# Substitutions in a minibinder against a Fusobacterium cyclophilin-like fold protein

The target is a cyclophilin-like fold protein from Fusobacterium, possibly a single domain of it.

Target sequence: MKKFSIYFYTFFIILFFKNYESYSNLNDDNLKKEVIKTINMQIGNKNFTIKLFDNNAAQNLITQLPLTLDMKELNGNEKYSYLPKKLPADSQNISEIKAGDLMLFGSDCLVLFYKNFHTSYSYTKIGYIENIDELTAALGNRNIKVKLNILY

Starting minibinder: MKLTVSELLDRAMKELPEEDREKLAGVVENIKKRLDEPFSPVQALQFLFGLLQREANDENDDLLEKLFEKAMEVVKRLEEEEQ

Co-folded model of the target and the binder:
């Protein structure tokens, strides 16, 4: 279970964070839009509501449902899985991750965060889950199988 | 200047001994399947790091660190050429 060294990862972020400061132009208009659709994430016997953003990637994800994903643990703060089909990515500098955030890394890596932290990486926003305490307990710290589906 | 993660990988792989390149061939092939659009050198490096983290295990992590170090050297040279 050995990953890249934590020192190596830390130095990389520090070096490149300074060079990236000026490139982001955040637009609050996207934050004011209502969530248009919800989908379900099932972990074991528990169900969680994912509130989807109104963007091309999130709406395209719906067309791939239902999905069963073997999500892998990474960095002690996220689970990830590759999707069977790519999504139309629109990667943005996020800077602040919140527990429950669901994002796309690259074009096909679905990422569910379960801790708060700052990042210099780019993601496409997909959605979020609000019930954080129950979500974190259900996710645990190991690889986990989840099901994504539409509830009628 | 822009380049794909595949182009960054190719440049970094040329900096490694043949033995190391042979051991990395499978990982490199998996990564090249993921992204084929161009990015700035720094952004390509950030995506490469994330992709390498997802490929890492107890048997290859030291070799993946060598590869990423070469990729950082490539990006540093490219950024210096832009100045």

All structures and binding effects described here are computed predictions, not measurements.

## Round 1: V42I

Binder V42, in helix 3, rests against target Y20. With isoleucine there, predicted binding is essentially unchanged. I42 meets the same ring, so the extra methyl group seems to add little. The starting design stays.

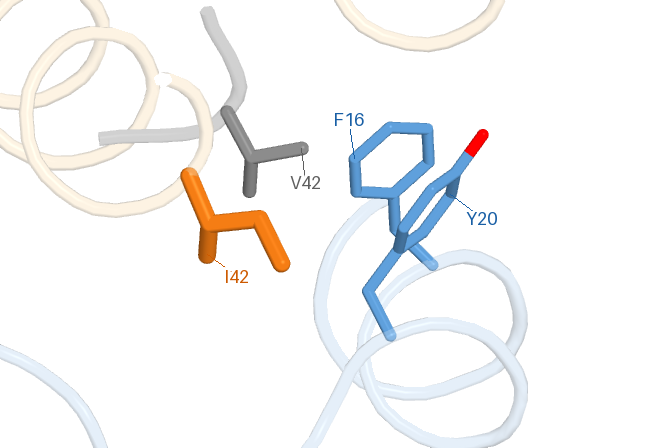
V42I near target F16 and Y20, with the old side chain gray, the new one orange and target residues blue. In every panel, a dashed line is a polar contact in that particular model; the text follows the consensus of the predictions, so the two can differ.

## Round 2: Q43K, A56G, M72R

Binder Q43 (helix 3), A56 (a loop) and M72 (helix 4) only graze target S122, K3 and F12, respectively. The calculation strongly disfavors the combination, and it is dropped. No reliable pose emerges, and such faint original contacts do not explain why.

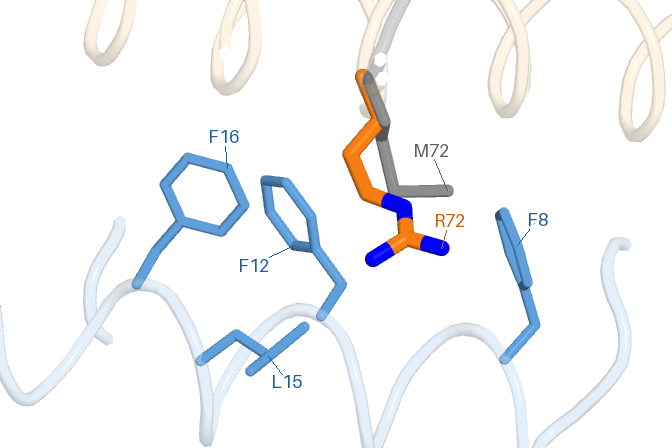
M72R laid onto the earlier pose, near target F8, F12, L15 and F16.

## Round 3: F47Q, L51F, L52M

In binder helix 3, F47 and L51 both lean on target F105, while L52 has no consistent partner. Predicted binding is much stronger, and this becomes the best design so far.

The pose shifts. Q47 hydrogen-bonds to the backbone of target S122, F51 covers F105 and G106, and M52 reaches F4. Binder R34 also gains backbone hydrogen bonds with target S107. Plausibly, one aromatic ring now serves F105 while an amide suits the polar loop nearby, but this round cannot divide the credit.

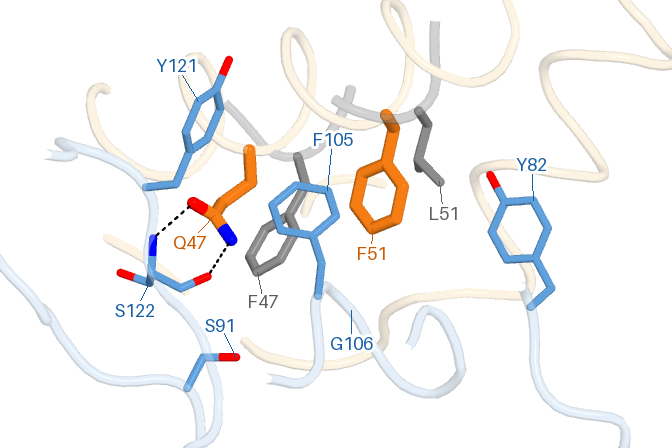
F47Q and L51F near target F105, G106, Y121 and S122.

## Round 4: D61E

Binder D61, in helix 4, lies against target K3 and F4. The longer acid is about level by the score and is not kept. E61 retains both neighbors and adds a hydrogen bond to the F4 backbone, to no evident benefit.

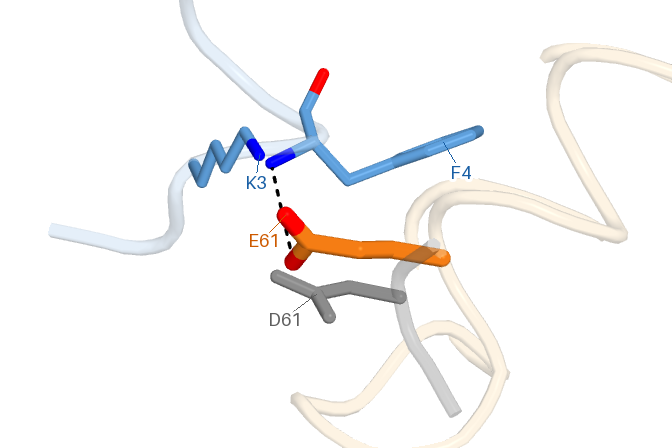
D61E beside target K3 and F4.

## Round 5: R34M

From helix 2, binder R34 contacts target Y82, forms a salt bridge with D108 and hydrogen-bonds through its backbone to S107. Methionine is predicted to impair binding severely and is discarded. The model finds no dependable pose. Methionine is long but uncharged, so losing the pairing with D108 is the likely cause.

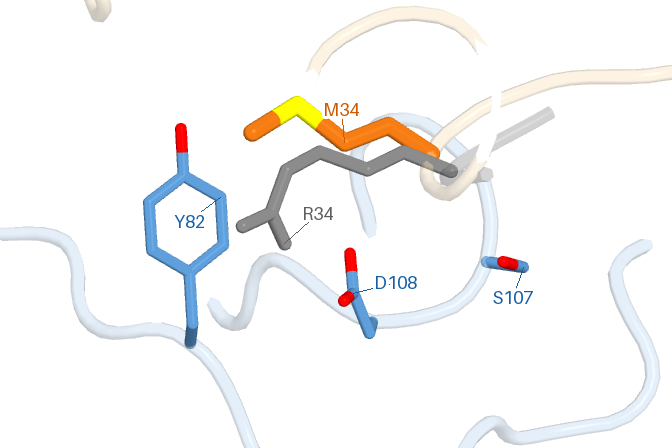
R34M laid onto the earlier pose, near target Y82, S107 and D108.

## Round 6: R11M, Q46T, D61E

Binder R11, in helix 1, has no lasting target contact. Q46, in helix 3, hydrogen-bonds to target S120 and Y121, and D61 touches K3 and F4. Predicted binding hardly moves, so none is retained. M11 stays off the interface and E61 keeps its neighbors. T46 still touches S120 and Y121 without the hydrogen bonds, which suggests they are dispensable.

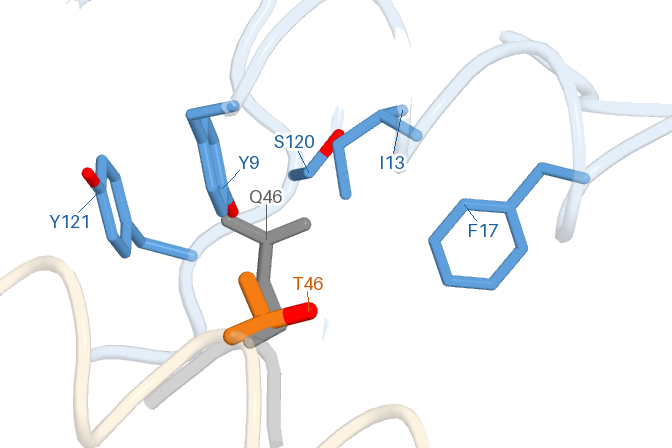
Q46T near target I13, F17, S120 and Y121.

## Round 7: K33S, E55L, L64A

The backbone of binder K33 (helix 2) hydrogen-bonds to target K86, E55 (helix 3) hydrogen-bonds to Y82, and L64 (helix 4) nestles against F4. This variant is inferior by the score and is set aside. S33 preserves the backbone bond, but L55 and A64 lose their partners. Either loss could be responsible, since leucine has no polar side chain and alanine has little reach.

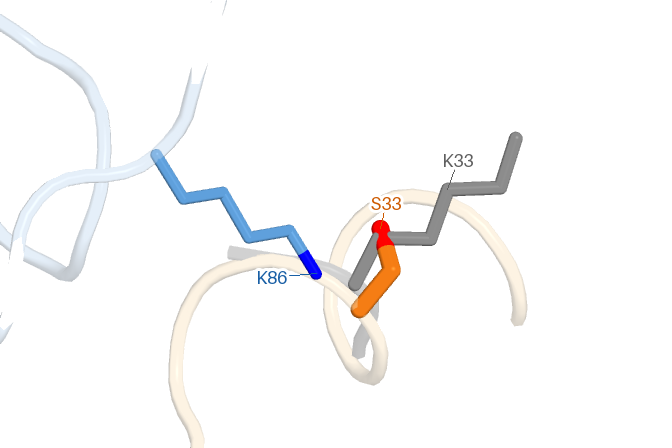
K33S beside target K86.

## Round 8: V42I

In the best design so far, binder V42 sits against target F17. Isoleucine again makes no real difference to predicted binding and is not adopted. I42 keeps the F17 contact, so either branched hydrophobic residue appears adequate.

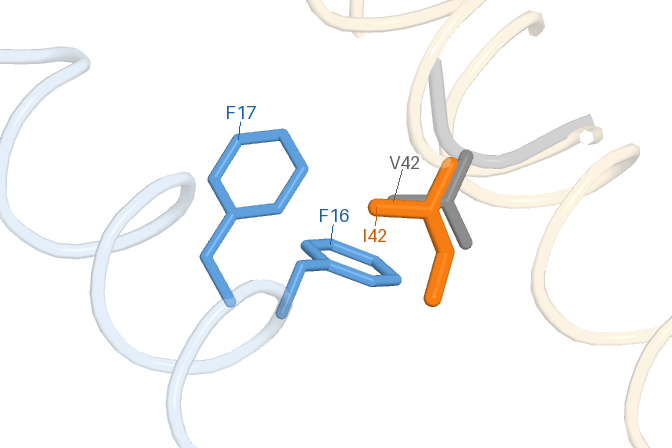
V42I near target F16 and F17.

## Round 9: Q46T

Binder Q46, hydrogen-bonded to target S120 and Y121, now changes alone. The calculation is indifferent, and glutamine stays. T46 gives up those bonds but touches F12 as well as S120 and Y121, so simple packing may suffice here.

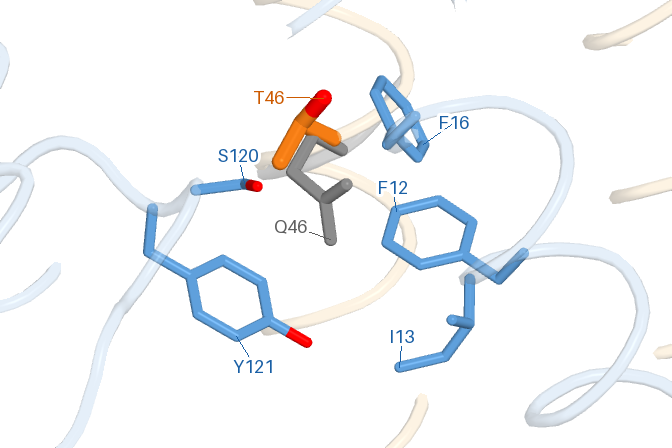
Q46T near target F12, S120 and Y121.

## Round 10: Q43N, Q47F, R54Y

Binder Q43 hydrogen-bonds to target S122 and the S120 backbone, and Q47 to the S122 backbone. Farther along helix 3, R54 lies across target L74, Y80 and F105 and forms a salt bridge with E78. Predicted binding is far weaker, and the set is rejected. No credible pose remains. A shorter amide, a lost hydrogen-bonding group and a lost charge could each contribute.

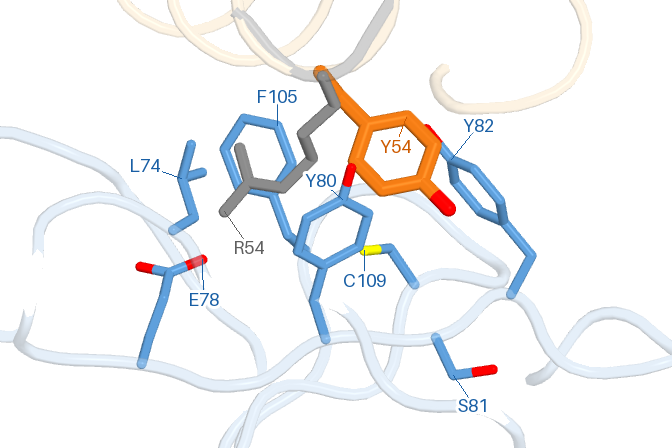
R54Y laid onto the earlier pose, near target L74, E78, Y80 and F105.

## Round 11: L35I, Q46A, Q47F

Binder L35, in the loop after helix 2, touches target G106, while Q46 and Q47 hydrogen-bond to the target loop from S120 to S122. The trio is heavily disfavored by the calculation and goes no further. The complex cannot be placed with confidence. Q47F, shared with the previous round, is a suspect, though its companions may also matter.

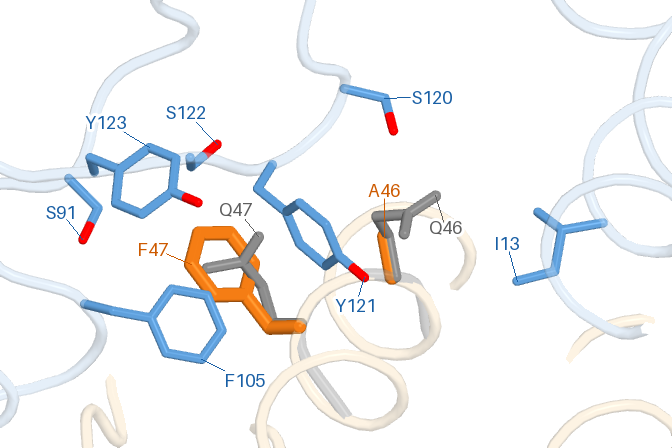
Q47F and Q46A laid onto the earlier pose, near target F105, S120, Y121 and S122.

## Round 12: Q47F

Binder Q47, bonded to the backbone of target S122, reverts by itself to the starting phenylalanine. This is predicted to impair binding greatly, so Q47 stays.

F47 touches F105 and S122 but cannot make the side-chain hydrogen bond, and binder E37 loses its contacts with target A89 and S91. With F51 already on F105, the polar link seems worth more than another ring. This substitution may account for much of the loss in rounds 10 and 11.

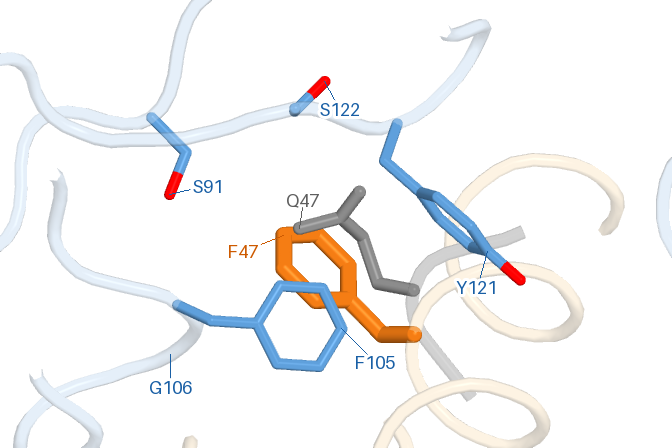
Q47F near target F105, G106 and S122.

## Round 13: M72K

Binder M72 rests on Y9 and F12 of the target's N-terminal helix. Lysine leaves predicted binding about the same and is not carried forward. K72 finds no regular partner, implying that the methionine contacts contribute little.

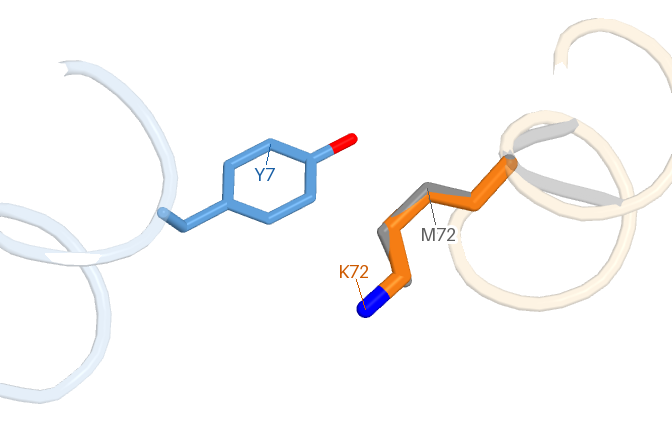
M72K near target Y7, with the old binder laid onto the new pose.

## Round 14: E80L

Near the end of helix 4, binder E80 just brushes target Y20. Leucine is comparable by the score, and the best design so far stands. L80 makes no persistent contact, as expected for a peripheral position.

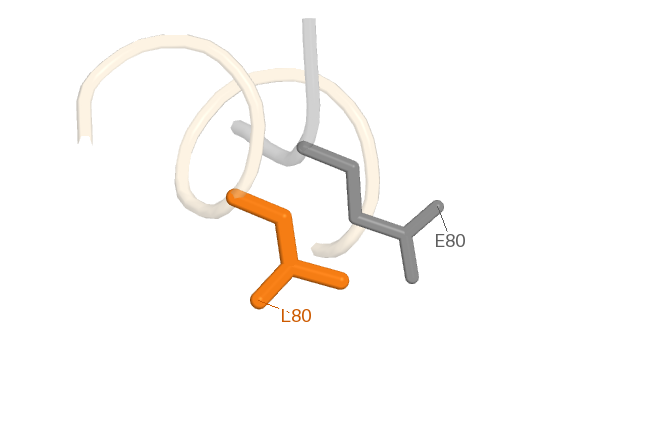
E80L, with no target residue close enough to be drawn.

## Round 15: L35T

Binder L35, the loop residue against target G106, becomes threonine. Predicted binding is stronger, and the variant takes over as the best design so far.

T35 only skims target S107, and hydrogen bonds from the binder R34 backbone to S107 and from Q46 to S120 drop out. These contacts do not explain the gain. A small polar residue may simply fit better beside this polar target loop.

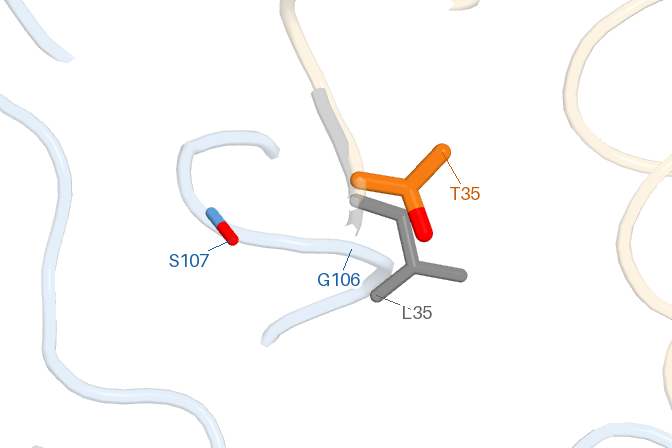
L35T beside target G106 and S107.

## Round 16: F39L, V42T, Q46D

Binder F39, in the loop before helix 3, lies on target S91. V42 is marginally in touch with target L15 and N19, and Q46 contacts F11, L15, S120 and Y121. The calculation disfavors these substitutions, and they are not kept.

The pose moves: L39 scarcely reaches S91, T42 grazes K18, and D46 touches Y121 and hydrogen-bonds to Y9. Binder Q43 and Q47 lose their bonds to the backbone of target S120 and S122. That loss may outweigh new polar contacts from binder D36 to target K86 and S107, though no single substitution can be blamed.

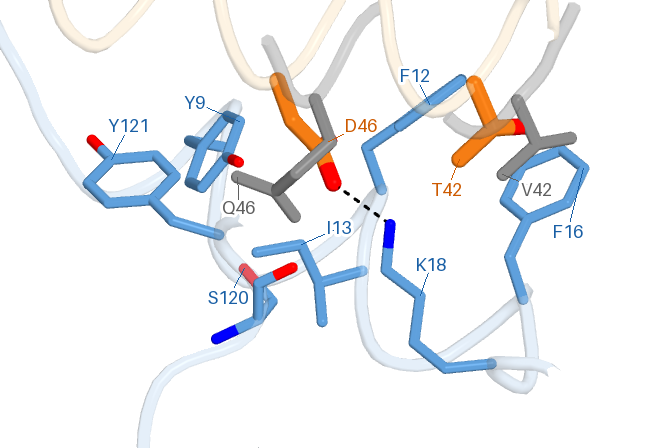
Q46D and V42T near target Y9, K18, S120 and Y121.

## Round 17: T35H

Binder T35 has only a light contact with target S107. Histidine is predicted to impair binding, so threonine remains. H35 presses on S107 and binder R34 regains a backbone bond there, but the pose shifts. Since threonine also outranks leucine, small size may matter more here than added contact.

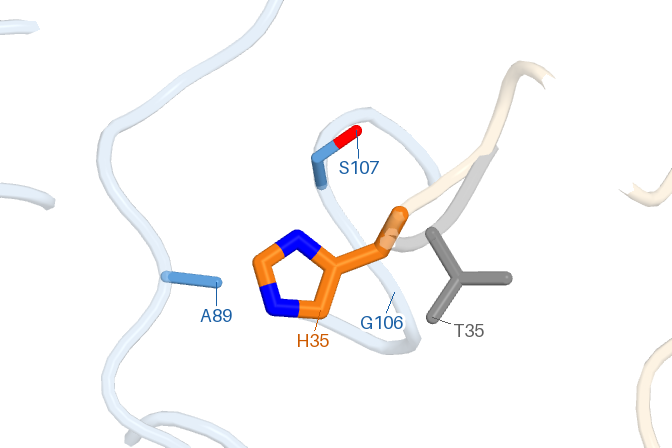
T35H near target A89, G106 and S107.

## Round 18: D36G, F49Y, E65D

Binder D36, in the loop, is barely within reach of target S107. F49 (helix 3) sits against target F8 and F11, and E65 (helix 4) against Y7. By the score this variant is far inferior, and it is abandoned. It yields no trustworthy pose. A hydroxyl among hydrophobic rings, a looser loop or a shortened acid might each be at fault.

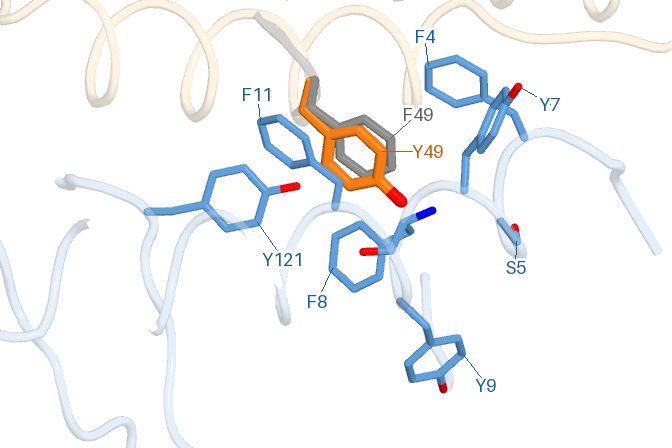
F49Y laid onto the earlier pose, near target Y7, F8 and F11.

## The final design

The best design overall comes from round 15 and carries L35T, F47Q, L51F and L52M. Its predicted binding is far stronger than that of the start, and its interface is modelled with confidence.

Final sequence: MKLTVSELLDRAMKELPEEDREKLAGVVENIKKRTDEPFSPVQALQQLFGFMQREANDENDDLLEKLFEKAMEVVKRLEEEEQ

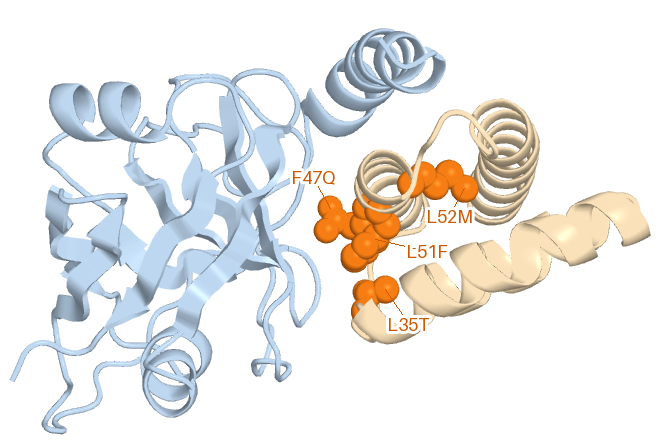
The final complex, with the target pale blue, the binder pale orange and side chains that differ from the start as orange spheres.

## What this target wants from a binder

The predictions most clearly favor arginine at binder position 34, pairing with target D108, and glutamine at 47, bonding to the S122 backbone. They also favor a small polar residue, threonine, at 35.

The modelled interface further uses aromatic F51 on target F105 and G106, R54 against E78, Q43 at S120 and S122, Q53 at N75, and E37 at S91. Hydrophobic binder residues L45, F49, M52, L64 and F68 meet target F4, F8 and F11. None of these is tested alone, and contacts with that target helix vary between models, so their individual value is less certain.

The calculations tolerate isoleucine at binder position 42, threonine at 46, glutamate at 61, lysine at 72 and leucine at 80, without gain. They argue against removing the charge at 34, placing phenylalanine at 47 alongside F51, or using a bulkier residue such as leucine or histidine at 35.